# Designing a minibinder against a PLAT domain-containing protein

How can a small helical protein grip a surface made largely of polar loops? This site, on a PLAT domain-containing protein from Agrocybe pediades, mixes charged side chains, amides and backbone groups with a few hydrophobic patches. Polar groups give up water when covered, so a binder must offer them new partners while fitting the shape of the surface.

Target sequence: MNKRALSSTTFPKNTITLGLTIRYPANDSDPDNYHWLIWIVSEDGVNGTCAHATNQTGAFQFEKKVESAGTSRNNLSALIQIGSLGKYSVDDVVPILEKIPMESPAGSEDENIKFSCRIWIREAARVLNKAGIITCSDVNALEKECEGYADANREATELGKGKPLFVVSKFSE

Starting binder, 70 residues: SEEEKEEILKESDKELRKLVKKIAKILKENSDLGKLLVGGEGYDPDKVFQKLIDITKSIREKLEEELEKL

Predicted complex (target, then binder):
């Protein structure tokens, strides 16, 4: 337990969420305002398994680690619930995510878009939907929804004023 | 007055946000400064920005504390 979570915010247990952390894009080749990640909120409602594509060491790679959901990253603007685990476990979900290639998915609408954590998340939603773990037929609508919520809370987050905005998606369950 | 305190905090928030954006750009362009901010650990832009937010919060909290003395 990290020391900042002692009187911590809790989130709905056993949920699959998308998290958007603030970025300041440098140029047109790196334009995204957010870094995207998945948080699977544990049964305790405080900790979560964070999964994402990261390029901190150069090339993109899958990273998974347990963090305090929503409180371990003060640059997190929004957490958007896109589903619940139901009969599945973290150990059922993570291998599915880990198999996603670190490249723009061939044969998809994203095929010719430069790979990024955002493109990885779009494919993650597709593969989770195909597996029946979530129901999300419109990844574009989901993405726009998430950015809208993150935008709404961005200023407060930049100023250190609060907690991520938590919402349940209209476009995924 | 409480109204005056609220106006001061609102204007301070505007200026702090401008400053955060400027500092974030400087830290991105100068990785050595980013490393100092995170205590010499491996450079991680995400952690650098998180530290900047912590500093911004501390500045805001100190301003609020000083205004309550008025």
């Amino acid at each position: 337990m990290n020391k900042r979570a002692l009187s911590s915010t809790t989130f709905p247990k056993n949920t699959i969420t998308l998290g958007l952390t603030i970025r300041y894009p440098a140029n047109d080749s790196d334009p995204d305002n957010y870094h995207w990640l998945i948080w699977i909120v544990s049964e305790d409602g405080v900790n979560g398994t964070c999964a994402h594509a990261t390029n901190q060491t150069g090339a993109f790679q899958f990273e998974k680690k347990v963090e305090s959901a929503g409180t371990s990253r003060n640059n997190l603007s929004a957490l958007i619930q896109i589903g619940s685990l139901g009969k599945y476990s973290v150990d059922d979900v993570v291998p599915i995510l880990e198999k996603i290639p670190m490249e723009s998915p061939a044969g998809s609408e994203d095929e010719n878009i430069k790979f990024s954590c955002r493109i990885w998340i779009r494919e993650a939603a597709r593969v989770l939907n195909k597996a029946g773990i979530i129901t999300c037929s419109d990844v574009n609508a989901l993405e726009k929804e998430c950015e809208g919520y993150a935008d709404a809370n961005r200023e407060a987050t930049e100023l250190g004023k609060g907690k991520p905005l938590f919402v349940v998606s209209k476009f995924s369950e | 007055s409480e109204e005056e305190k609220e106006e001061i905090l609102k204007e301070s928030d505007k200026e702090l946000r401008k400053l955060v954006k400027k500092i974030a750009k400087i830290l991105k362009e100068n990785s050595d400064l980013g490393k100092l901010l995170v205590g010499g650990e491996g450079y991680d832009p995400d952690k650098v920005f998180q530290k900047l937010i912590d500093i911004t919060k501390s500045i805001r909290e100190k301003l609020e504390e000083e205004l309550e003395k008025l």

Initially, the binder's first helix reaches target Y24 and the stretch from E155 to K161. Its third helix also touches both, along with the target's R73–N75 loop. All structures and outcomes here come from a predictive model, with no experimental confirmation. Every mutation is in the binder, and each variant is compared with the parent sequence, the best design so far.

1. R17E/I53P/R60V is far less likely to bind, by the model, and is discarded. In the parent, R17 forms salt bridges with target E155 and E158, I53 rests against target N74 and N75, and R60 hydrogen-bonds to the backbone of target L159 and G160. The variant cannot be placed reliably. Glutamate facing acids, proline within a helix and the loss of a hydrogen-bond donor are all plausible causes.

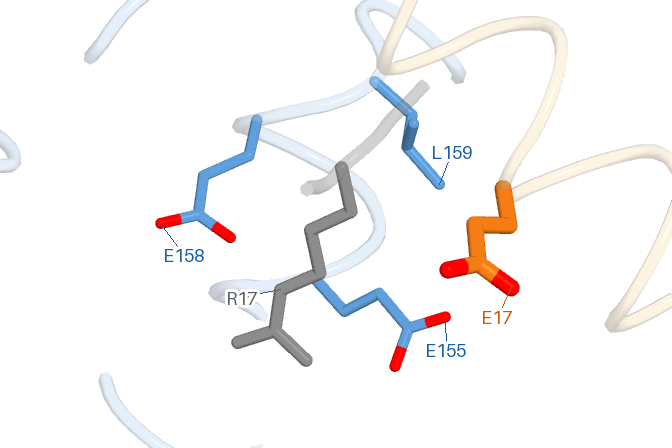
R17E near target E155, E158 and L159, overlaid on the parent's pose, with the old side chain gray, the new one orange and target residues blue. These views use one predicted model apiece and draw its polar contacts as dashes; a bond that most other predictions lack is treated as absent in the text.

2. With V20L/T56I/R60D, computed binding drops sharply, so the parent stays. V20 only grazes target Y24 and E158, while T56 lies against target L159. No dependable binding arrangement emerges for the variant. Aspartate cannot donate R60's hydrogen bonds to the target backbone, although the two accompanying mutations could also contribute.

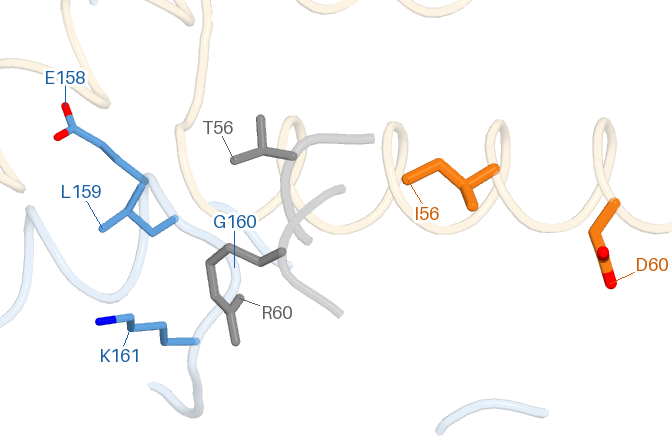
R60D and T56I, overlaid on the parent's pose, near target E158, L159, G160 and K161.

3. F49L/I53R/D54L is a much poorer predicted binder and is set aside. It alters the F49 contact with target Y24, puts a charge where I53 meets target N74 and N75, and removes the group D54 uses to hydrogen-bond to that N74. The model finds no convincing placement, and the three effects cannot be separated.

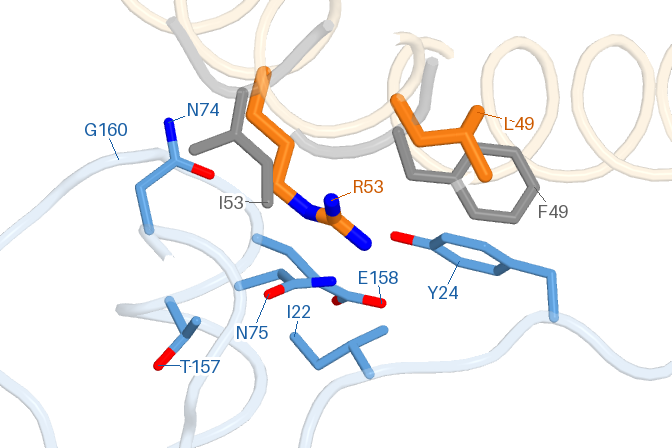
I53R and F49L with target I22, Y24, N74, N75, T157, E158 and G160.

4. T56R is predicted to weaken binding greatly and is rejected. The small threonine sits against target L159, whereas the arginine variant has no reliable docked position. A long, charged side chain probably fits badly beside this hydrophobic residue.

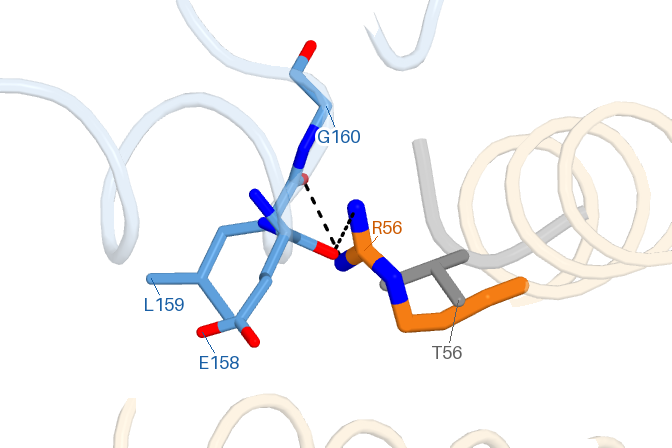
T56R beside target E158, L159 and G160.

5. F49S is predicted to strengthen binding and becomes the parent sequence. Where phenylalanine lay against target Y24, serine touches both I22 and Y24 and hydrogen-bonds to the target's I22 backbone and N75. Binder K28 and Y43 also gain contacts along target Y24–A26. A small polar side chain may let this loop settle more closely against the binder.

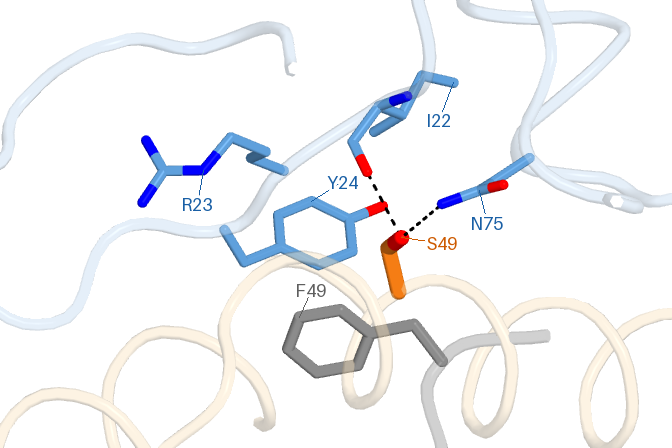
F49S with target I22, R23, Y24 and N75.

6. Computed binding goes down with A24I/P45M, which is not kept. Isoleucine touches target Y24 just as alanine does, but methionine gives up most of proline's packing against target R23, Y24 and P25. Binder Y43 also loses its hydrogen bond to the target backbone. The extra bulk at either position may disturb the loop's fit.

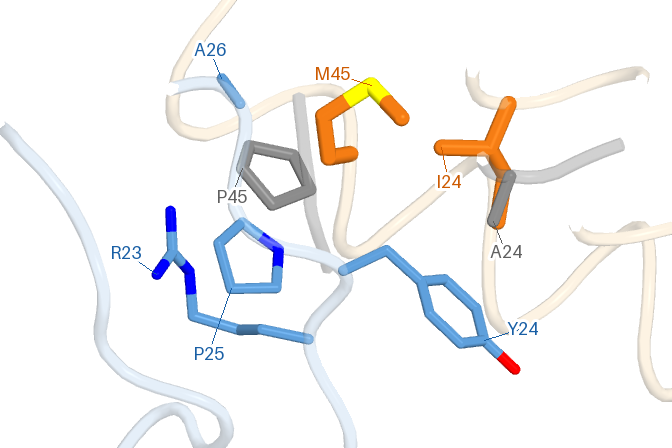
P45M and A24I along target R23, Y24, P25 and A26.

7. Y43F/T56M/K57R is a better predicted binder, and all three mutations carry forward. M56 extends threonine's contact with target L159 to E158, suggesting that a long side chain is acceptable here if uncharged. K57 simply rests on target G160, whereas R57 also touches L159 and hydrogen-bonds to the backbone of target N74 and T157, linking two parts of the site. These gains may outweigh F43's loss of the tyrosine's contacts with target Y24 and A26.

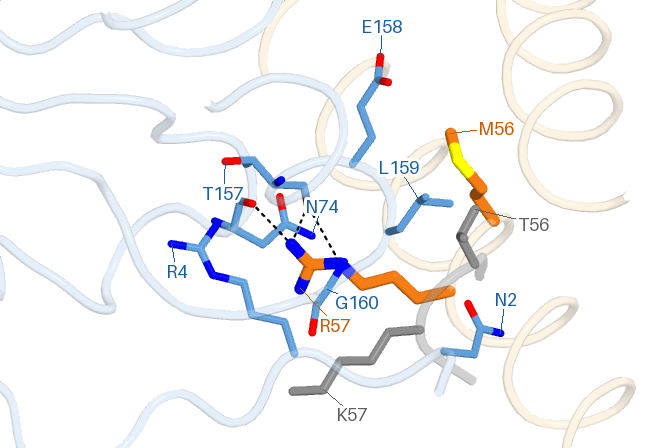
K57R and T56M with target N2, R4, N74, T157, E158, L159 and G160.

8. R17K/D46N/Q50H is predicted to weaken binding severely, leaving the parent unchanged. K17 keeps the salt bridge to target E155 but loses that to E158. Neutral N46 gives up aspartate's salt bridge to target R73 and its hydrogen bonds to T21 and N75. H50 makes more hydrogen bonds with target N74 than glutamine does, but these apparently cannot offset the lost charge pairing.

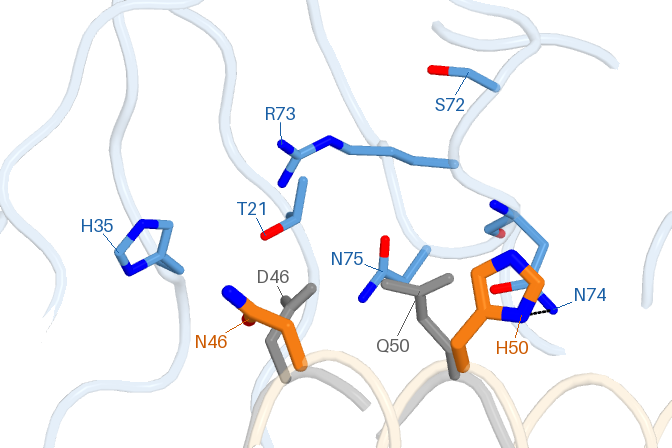
Q50H and D46N with target T21, H35, S72, R73, N74 and N75.

9. With D46E/E64K, computed binding goes up, and this becomes the parent sequence. The longer E46 keeps hydrogen bonds to target T21 and N75 and reaches H35, although the R73 salt bridge is absent in this prediction. Binder S49 also loses its bond to the target's I22 backbone. Position 64 has no consistent target contact before or after, so the contacts only partly explain the gain.

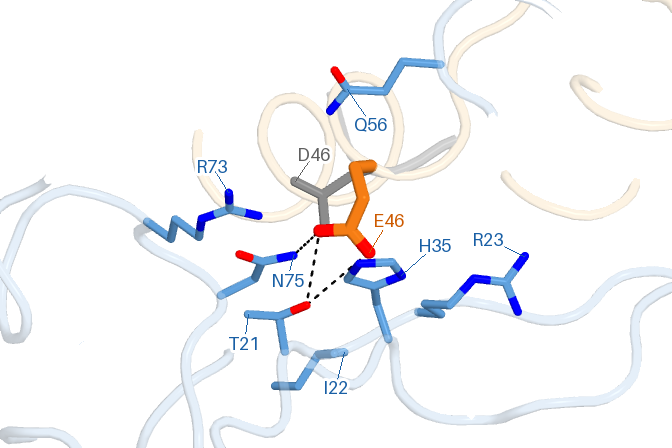
D46E with target T21, I22, R23, H35, Q56, R73 and N75.

10. A24G/K28M/G42E is more likely to bind, by the model, and replaces the parent. Glycine largely gives up alanine's contact with target Y24. M28 stays against target A26 without lysine's salt bridge to D30, and E42 newly brushes target Q56 and T57. Elsewhere, binder K25 hydrogen-bonds to the backbone of target A26, binder E29 touches that same alanine, and binder L52 meets target Y24. The loop may be seating better, though no single mutation can be credited.

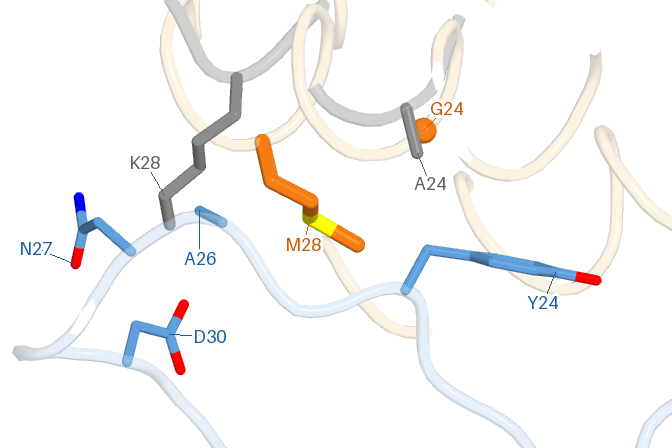
K28M and A24G with target Y24, A26, N27 and D30.

11. E46M is a poorer predicted binder and is dropped. In the current parent, E46 hydrogen-bonds to target H35 and T54 and forms a salt bridge with R73. Methionine retains only the packing against H35, which suggests that this polar patch needs the carboxylate as well as the reach.

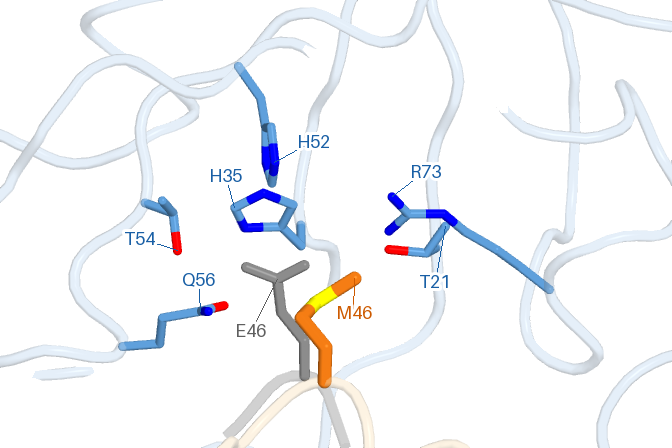
E46M with target T21, H35, H52, T54, Q56 and R73.

12. D54Q leaves computed binding about the same, so the parent is retained. Aspartate hydrogen-bonds to target N74, while glutamine only skims it, and binder Q50 stops packing there too. These particular contacts appear to contribute little.

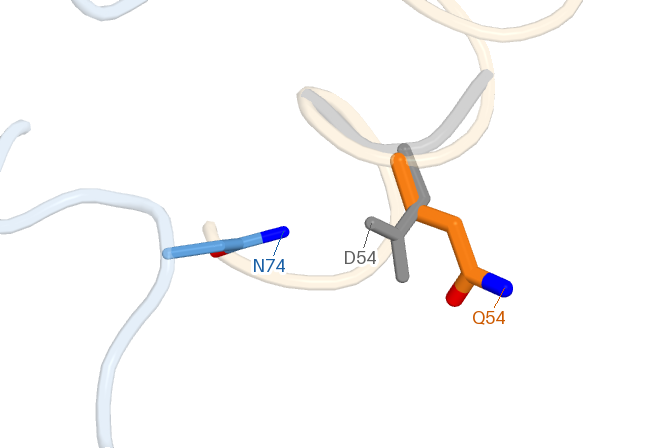
D54Q beside target N74.

13. R17N/G24I/R57E is far less likely to bind, by the model, and is not adopted. N17 loses the salt bridges to target E155 and E158, and E57 loses the hydrogen bonds to the backbone of target N74 and T157. I24 presses on target Y24 where glycine left room. The binder shifts, and its K25 leaves target A26. Losing both arginines is a likely cause, with crowding at position 24 another possibility.

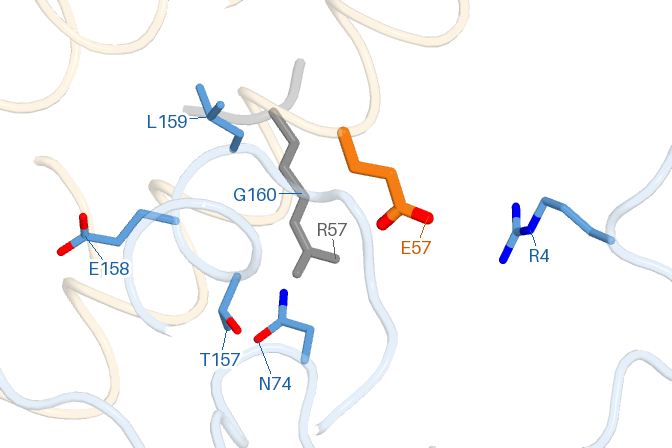
R57E with target R4, N74, T157, E158, L159 and G160.

14. Computed binding falls steeply with R17N/V20Y/M28K, and the parent stands. Y20 keeps valine's contact with target Y24 and adds a hydrogen bond to the target's E158 backbone, while K28 gains a salt bridge with target D28. However, N17 again lacks arginine's salt bridges, and binder K25 and E29 lose contact with target A26. The new interactions seem not to make up for those displaced.

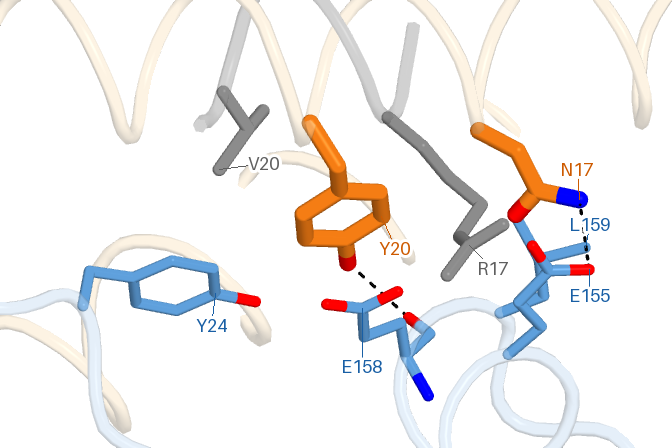
R17N and V20Y with target Y24, E155, E158 and L159.

15. M28I is predicted to weaken binding and is not kept. Both side chains lie against target A26, but with isoleucine, binder K25 loses its hydrogen bond to that residue's backbone. The branched side chain may accommodate the loop less well than flexible methionine.

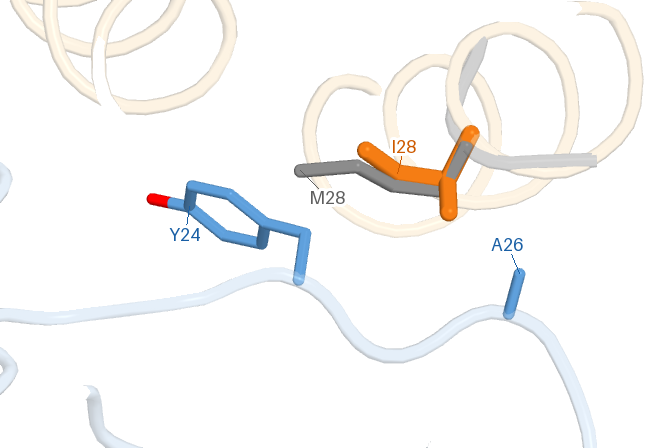
M28I near target Y24 and A26.

The best design overall is variant 10, which carries A24G/K28M/G42E/Y43F/D46E/F49S/T56M/K57R/E64K. It is a far better predicted binder than the starting design, and its interface is modelled with confidence.

Final binder: SEEEKEEILKESDKELRKLVKKIGKILMENSDLGKLLVGGEEFDPEKVSQKLIDIMRSIREKLKEELEKL

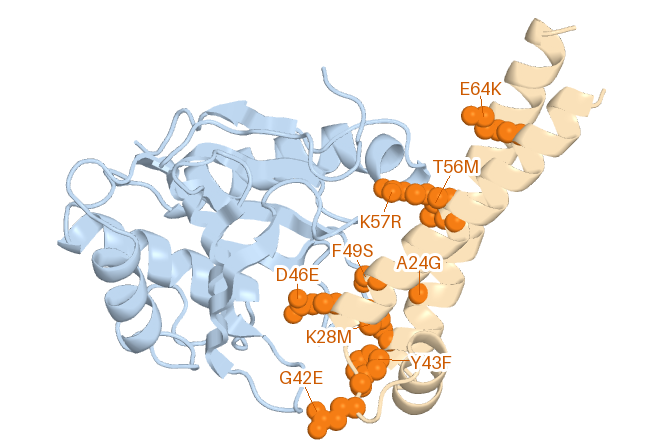
The final complex, with the target pale blue, the binder pale orange and side chains that differ from the start shown as orange spheres.

For this target, the predictions favor an acidic side chain at binder position 46, facing target H35, T54 and R73. They also favor arginine at 17 to pair with target E155 and E158, and at 57 to bond to the backbone of target N74 and T157, though neither position is tested alone. Around target L159, the favored arrangement has uncharged methionine at binder position 56, with D13 and R60 retained. Binder Q50 and I53 cover target N74, while position 54 tolerates either aspartate or glutamine.

Along the target's I22–A26 loop, the predictions favor serine over phenylalanine at binder position 49, flexible methionine at 28 and, less certainly, a small residue at 24. Binder V20 and L52 supply the packing against target Y24. The changes to avoid are arginine at 56, isoleucine at 28, removal of the charge at 46 and, judging from combined mutations, replacement of the arginines at 17, 57 and 60.